The target is a single-stranded DNA binding protein from Demerecviridae.

Target sequence: MVKLKNHRACVVGSRNIDELDRHRIMVIGELLAKLGVAGASGNALGSDKEWDDYIFVQHFLPWNGYNDGFETDDAQMLSIDTCPEALLMEARRIAEEHHPAWDHLKRGGRAMHTRNVFQALGTSLSPETMADLTIYTASETPARVVKGGTRTAVEISRSYGIPTFNLRFTSDFEELKAILEEMLEN

Starting nanobody, numbered sequentially along the chain: QVQLVESGGGSAQPGGSLRLSCAVSGSDFNVHNAGWFRQAPGKQRELVARILGSRGKTNYADSVKGRFTISRDNGWNTVYLQSNSLKPEDSAVYYCNVGAVSRSTKRIENYWGQGTQVTVSS

Co-folded model of the target and the binder:
């Protein structure tokens, strides 16, 4: 069940999005805008950036300079470079717990997956900043295992009870659209 | 902390106009979107218009398209709703809504005003 407690959606996905992906992001993004919901993402090409056209997106960077992004005073861009050490260590522990090949990652890969924790759980990794829902565009196996780098944010969302919707599945898209439309009527 | 105060409501005749204002005050925030909602007696609150600050994109309820215009000043100190060609069915309490980010905590926050009455005589 989706409830807008924090008015925050984790909006993540593939760097390679097609025309249908863009259309579905537009449809959902316009509904989120009407509901006053902001996004959290990672400043990657494709899905992460597409949401910027529709809602305010707070992007979390694995380092300053990632994809030409630098931390900003208005908190549109936040880097883990400036994260308090205790919070960063907690984010890293959570990322390691949800990445099956953590020990094989280089420093940059670990930073990227650590950053993904903030996409789902927000700036304090707590109920007060966590996403109300996670919306993603990525391929999945029939067992609902997310392919690619989006997996960390989705698995963290699931483990914290955050509802997840894959826009590449028509059933998820239609369900989410109906939920948001009902909220606008109430 | 952000505070919103609506003004500019009042009475109008059908076909008339009113300009609603939402004064945005406080410290430690950056506004990223604003909107107007309305609620008439016995009806549910509905979205009227919203403006997204990053690109200036606007959204309107079908019932007000072409008649109402949302805008804001450069600094987000005031958000406006220019309400033209008013109809009796536009009578409602109009509420300002603002989405903001706290600069100190980086939290995304949502704020509501207390409302201003618009009455269009029949």
């Amino acid at each position: 069940m989706v409830k807008l407690k924090n008015h925050r959606a984790c909006v993540v996905g593939s760097r390679n999005i097609d025309e249908l992906d863009r259309h579905r992001i537009m449809v959902i993004g316009e509904l989120l805008a009407k509901l006053g919901v902001a996004g959290a993402s990672g400043n990657a090409l494709g899905s992460d950036k597409e949401w910027d056209d529709y809602i305010f997106v707070q992007h979390f960077l694995p380092w300053n300079g990632y994809n030409d992004g630098f931390e900003t005073d208005d908190a549109q861009m936040l880097s883990i470079d400036t994260c308090p050490e205790a919070l960063l260590m907690e984010a890293r522990r959570i990322a390691e717990e949800h990445h099956p090949a953590w020990d094989h990652l280089k420093r940059g890969g670990r930073a990227m997956h650590t950053r993904n924790v903030f996409q789902a759980l927000g700036t304090s990794l707590s109920p007060e900043t966590m996403a109300d829902l996670t919306i993603y565009t990525a391929s999945e196996t029939p067992a609902r295992v997310v392919k690619g780098g989006t997996r960390t944010a989705v698995e963290i969302s699931r483990s914290y009870g955050i509802p997840t919707f894959n826009l590449r599945f028509t059933s998820d898209f239609e369900e989410l659209k109906a939920i948001l439309e009902e909220m606008l009527e109430n | 902390q952000v505070q919103l105060v609506e003004s500019g409501g009042g009475s109008a005749q059908p076909g008339g106009s009113l300009r609603l204002s939402c004064a945005v005050s406080g410290s430690d925030f950056n506004v990223h979107n604003a909107g107007w909602f309305r609620q008439a007696p016995g009806k549910q609150r509905e979205l009227v218009a919203r403006i997204l600050g990053s690109r200036g994109k606007t959204n309107y309820a079908d019932s007000v398209k072409g008649r109402f215009t949302i805008s804001r000043d450069n600094g987000w100190n005031t958000v406006y709703l220019q309400s033209n060609s008013l109809k009796p069915e536009d009578s409602a309490v109009y509420y300002c809504n603002v989405g903001a980010v706290s600069r100190s905590t980086k939290r995304i926050e949502n704020y509501w005003g207390q409302g201003t009455q618009v009455t269009v005589s029949s």

Nothing here is measured: all structures and effects on binding are computed predictions.

In the binder's CDR1, H32 rests against F56 in a target loop. Is any binding benefit predicted from H32I?

Yes, a predicted benefit. I32 keeps the contact with target F56, and a nonpolar side chain plausibly suits that aromatic ring. Binder R55 gains a hydrogen bond to the backbone of target D52, while binder V101 slips off F56. H32I is carried forward.

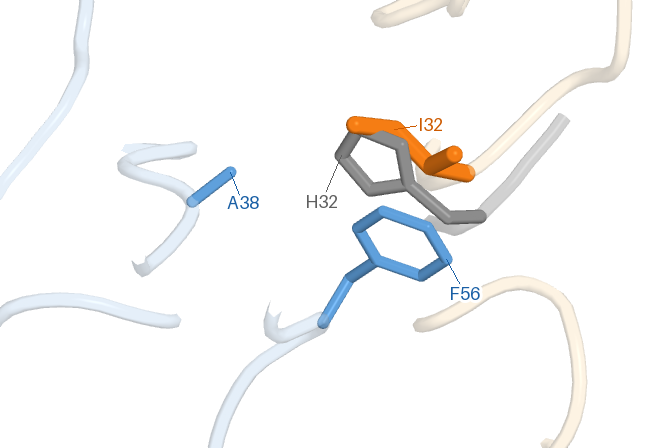
H32I beside target A38 and F56, with the old side chain gray, the new one orange and target residues blue. Dashes in these pictures mark polar contacts in a single prediction; the text counts only contacts that most of the models share.

Binder I32 touches target F56. In CDR3, V101 grazes target Q58, D74 and A75, I108 lies against target A38 and Q58, and N110 meets target H7. Is the I32V, V101N, I108V, N110D variant predicted to bind more strongly than the best design so far?

No, it is predicted to be far weaker, and it cannot be placed reliably on the target. Shortening two isoleucines may remove useful nonpolar surface, but no single change can be blamed.

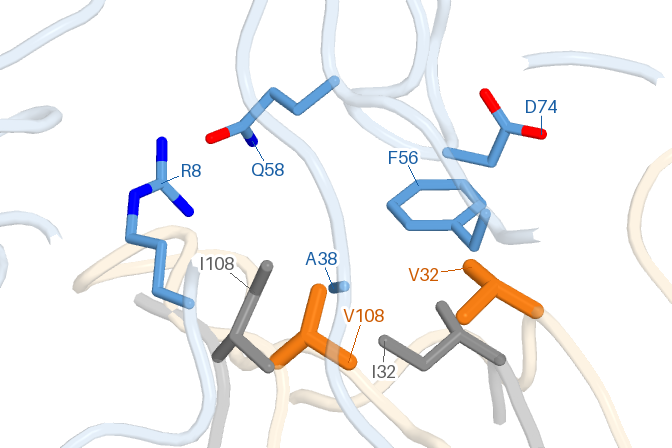
I108V and I32V with target R8, A38, F56, Q58 and D74.

Binder N33, in CDR1, brushes target G36, while G99, in CDR3, has no lasting contact. How does predicted binding shift, if at all, with N33Q and G99I?

It shifts sharply downward. Q33 only skims target I55 and F56, and I99 skims target G36. The binder moves, and its R50 loses contact with target K34 and G36. The added bulk may fit poorly in this arrangement.

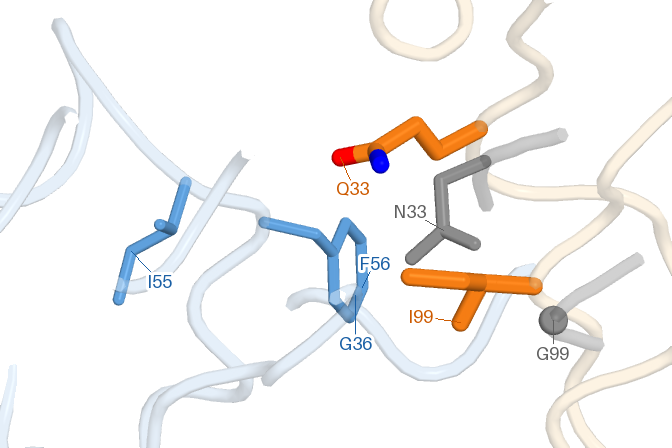
N33Q and G99I with target G36, I55 and F56.

Does N33Q alone, replacing the binder asparagine that brushes target G36, compromise predicted recognition?

Yes, predicted recognition is badly compromised. Q33 makes only glancing contact with target F56. Again the binder moves and its R50 leaves target K34 and G36, so the longer amide is enough to unsettle this design. The H32I variant remains the best design so far.

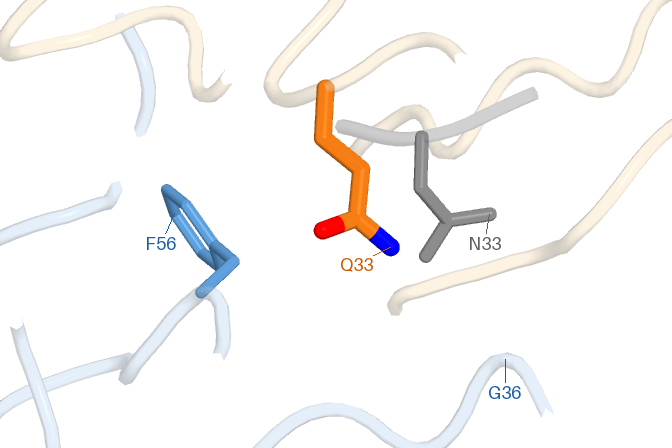
N33Q with target G36 and F56.

Binder I32 touches target F56, and R50, in CDR2, lies against target K34 and G36, hydrogen bonding to the K34 backbone. Binder G99 has no steady partner, and the backbone of T105, in CDR3, bonds to target T123. Is any binding benefit expected from I32H, R50I, G99I and T105D together?

Yes, a benefit is predicted, and all four changes are kept. The restored H32 touches target F56, D74 and Q76 and bonds to the D74 backbone. I99 settles against target A38 and F56, I50 grazes target A33, and D105 preserves the backbone bond. Binder N33 and V101 now reach F56 too. Fuller burial of that ring may explain the gain, though the credit belongs to the set.

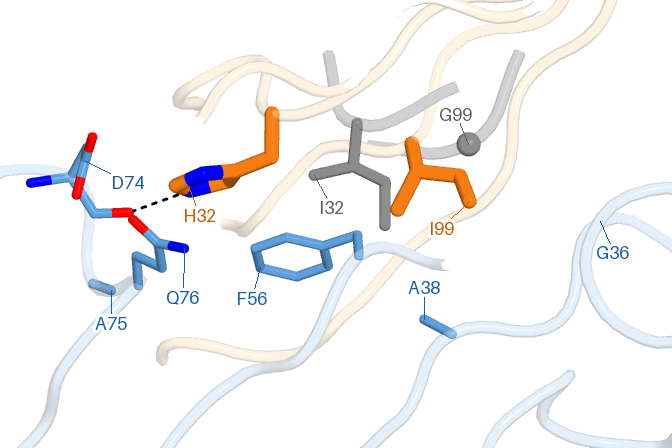
I32H and G99I with target G36, A38, F56, D74, A75 and Q76.

Binder V101 now contacts target F56 and A75, and I108 nestles among target R8, A38, F56 and Q58. Is the V101Q, I108V variant a stronger predicted binder?

No, it is predicted to be far weaker, with no dependable placement on the target. One change adds polarity near F56 and the other removes nonpolar bulk. Either could be responsible, and both failed placements share I108V without isolating it.

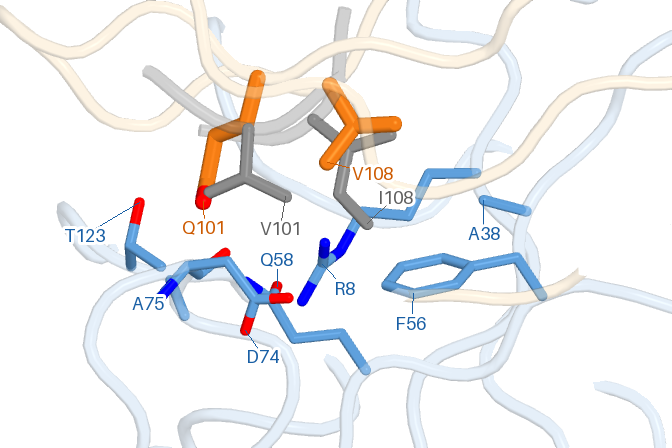
I108V and V101Q with target R8, A38, F56, Q58 and A75.

Binder N33 sits against target F56. Which way, if any, does predicted binding shift with N33D?

It shifts downward. D33 keeps that contact and even adds a hydrogen bond to the F56 backbone. The cost of partly burying a negative charge beside a nonpolar ring may outweigh the new bond.

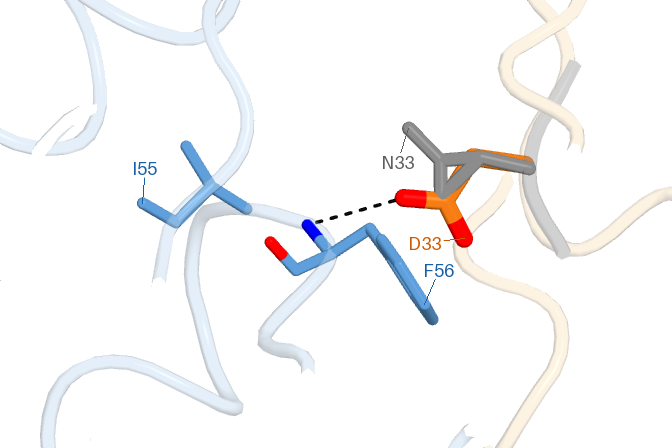
N33D with target I55 and F56.

Binder I108 touches target F56 along with the strand residues R8, A38 and Q58. Does I108M compromise recognition in the model?

Yes, modelled recognition is severely compromised. M108 touches the same residues, so the contacts do not explain the drop. Perhaps the compact, branched isoleucine fits more snugly than a flexible methionine.

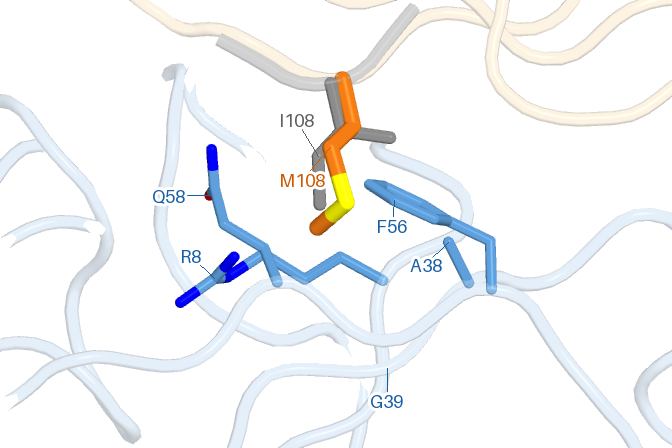
I108M with target R8, A38, G39, F56 and Q58.

Binder N33 contacts target F56, and R107, in CDR3, leans on T129 in a target loop. Is any binding benefit predicted from N33Q with R107K?

Yes, a large predicted benefit, making this the best design so far. Q33 hydrogen bonds to the backbone of target F56, K107 stays against T129, and binder I99 trades F56 for target G36. Glutamine may supply the backbone bond without aspartate's charge. N33Q hurt earlier, so its value probably depends on its neighbors, now including I50 and I99, though R107K could account for some or all of the gain.

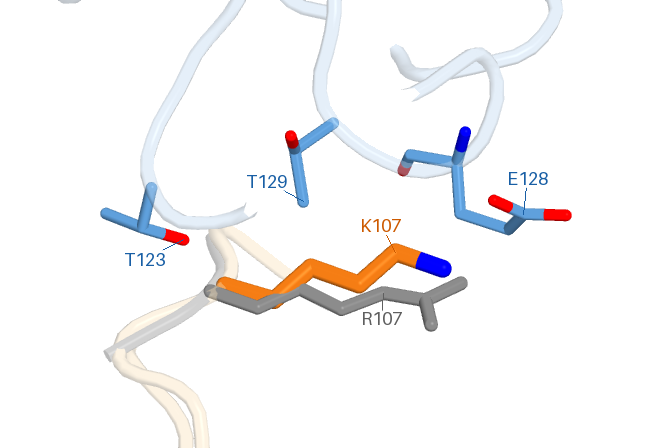
R107K with target T123, E128 and T129.

Binder I50 rests on A33 in a target helix, and the backbone of D105 bonds to target T123. Is the I50R, D105K variant expected to bind more strongly?

No, it is expected to be weaker. R50 bonds to the backbone of target Y54, and K105 keeps the T123 bond while joining binder K107 in salt bridges to target E128. However, binder Q33 loses its bond to target F56, and binder L52 leaves Y54 for F56. Exposed salt bridges often add little, and may not repay that rearrangement.

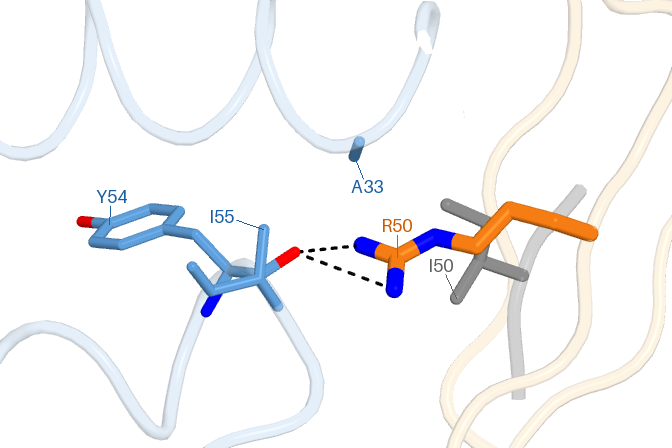
I50R with target A33, Y54 and I55.

In CDR2, binder L52 lies against target Y54 and I55. How does predicted binding shift with L52K, if at all?

It shifts steeply downward. K52 bonds to the backbone of target D52 but gives up Y54 and I55. Also lost are the bond from binder Q33 to target F56 and the contacts of binder K57 with target D53 and binder I99 with target A38. A charged side chain seems poorly suited to this nonpolar patch.

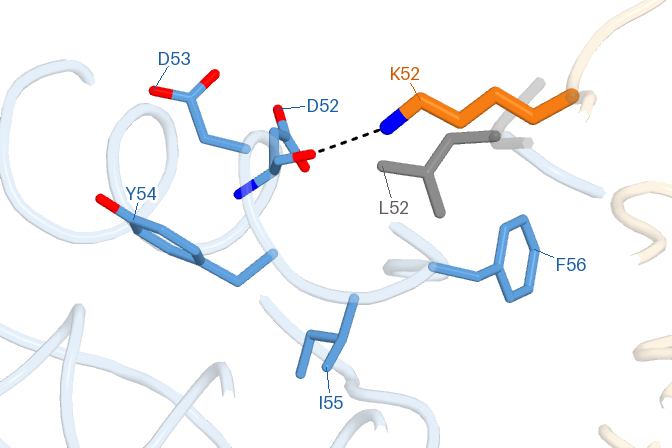
L52K with target D52, D53, Y54, I55 and F56.

Does L52V, at the same binder position against target Y54 and I55, compromise predicted recognition?

Yes, predicted recognition suffers, though less than with lysine. V52 holds I55 but no longer reaches Y54, and binder Q33 switches its bond from the backbone of target F56 to that of target A33. The site appears to need leucine's reach as well as its nonpolar character.

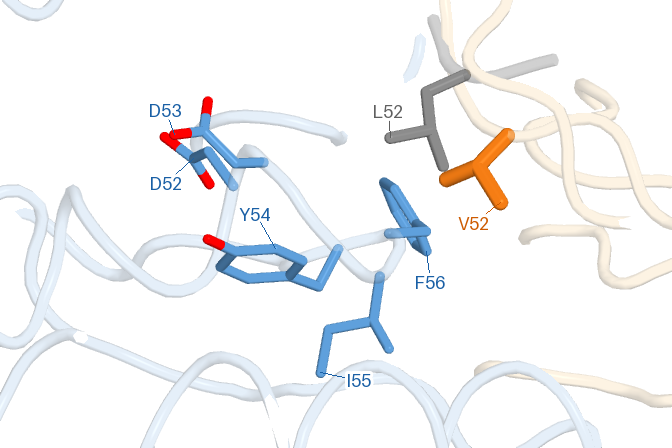
L52V with target D52, D53, Y54, I55 and F56.

Binder Q33 bonds to the backbone of target F56, and D105 uses its own backbone to bond to target T123. Is any binding benefit predicted from Q33Y with D105T?

None; the pair is a large predicted liability. Y33 touches target A33 and bonds to its backbone in place of F56, while T105 keeps the T123 bond. The bulky ring is the likelier cause, although the loss of aspartate may also matter.

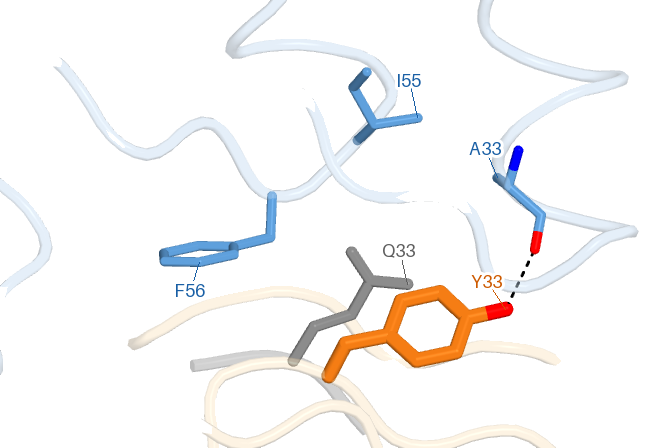
Q33Y with target A33, I55 and F56.

Binder N59, in CDR2, grazes target D53, and I108 contacts target R8, A38, F56 and Q58. Is the N59R, I108L variant a stronger binder in the model?

No, it is modelled as weaker. R59 forms a salt bridge with target E30, touches target Y54 and bonds to the D53 and Y54 backbones. Yet L108 loses Q58, and binder K57 leaves D53. Leucine's different branching may fit less well, but the two changes cannot be separated.

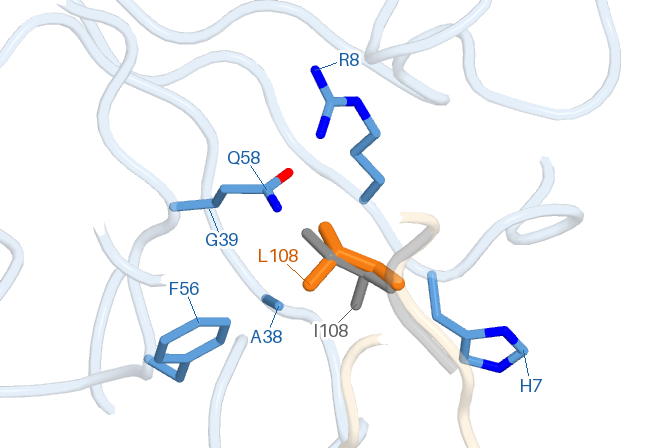
I108L with target H7, R8, A38, G39, F56 and Q58.

Binder I99 sits against target G36 and A38, and K107 against target T129. Where does predicted binding shift, if anywhere, with I99V and K107S?

It shifts downward. V99 only skims target G36, A38 and F56, and S107 only skims target R8, T123 and T129. Both side chains are probably too short for firm contact, and binder N110 gaining target H7 does not make up for it.

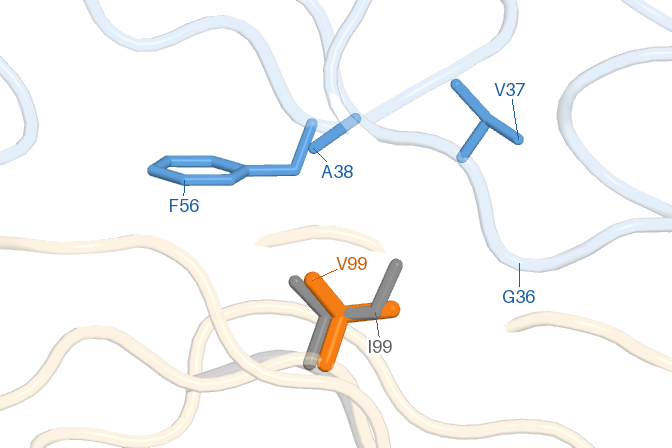
I99V with target G36, V37, A38 and F56.

The best design overall carries N33Q, R50I, G99I, T105D and R107K, with H32 restored. It is predicted to bind far better than the start, and its interface is modelled with confidence.

Final sequence: QVQLVESGGGSAQPGGSLRLSCAVSGSDFNVHQAGWFRQAPGKQRELVAIILGSRGKTNYADSVKGRFTISRDNGWNTVYLQSNSLKPEDSAVYYCNVIAVSRSDKKIENYWGQGTQVTVSS

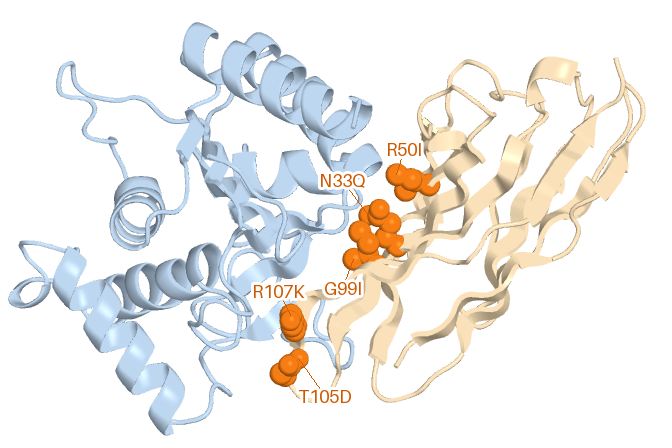
The final complex, with the target pale blue, the binder pale orange and side chains that differ from the start as orange spheres.

The predictions favor a binder that surrounds target F56 and covers the nearby strand at A38. Isoleucine suits binder position 108, supported by nonpolar V101 and I99. H32 adds a bond to the backbone of target D74, and a neutral Q33 bonds to the F56 backbone, though glutamine is favored only in the later design. Position 52 prefers leucine, long and nonpolar enough to span target Y54 and I55, with I50 against target A33. Binder D105 and K106 make backbone bonds to target T123 and Q58, while a long side chain at 107 reaches target T129.

The predictions disfavor methionine at binder position 108, lysine or valine at 52, and aspartate at 33. Combined changes also argue against shortening 99, 107 or 108, making 101 polar, or placing tyrosine at 33. Extra salt bridges do not rescue variants that disturb the close fit around target Y54 and F56.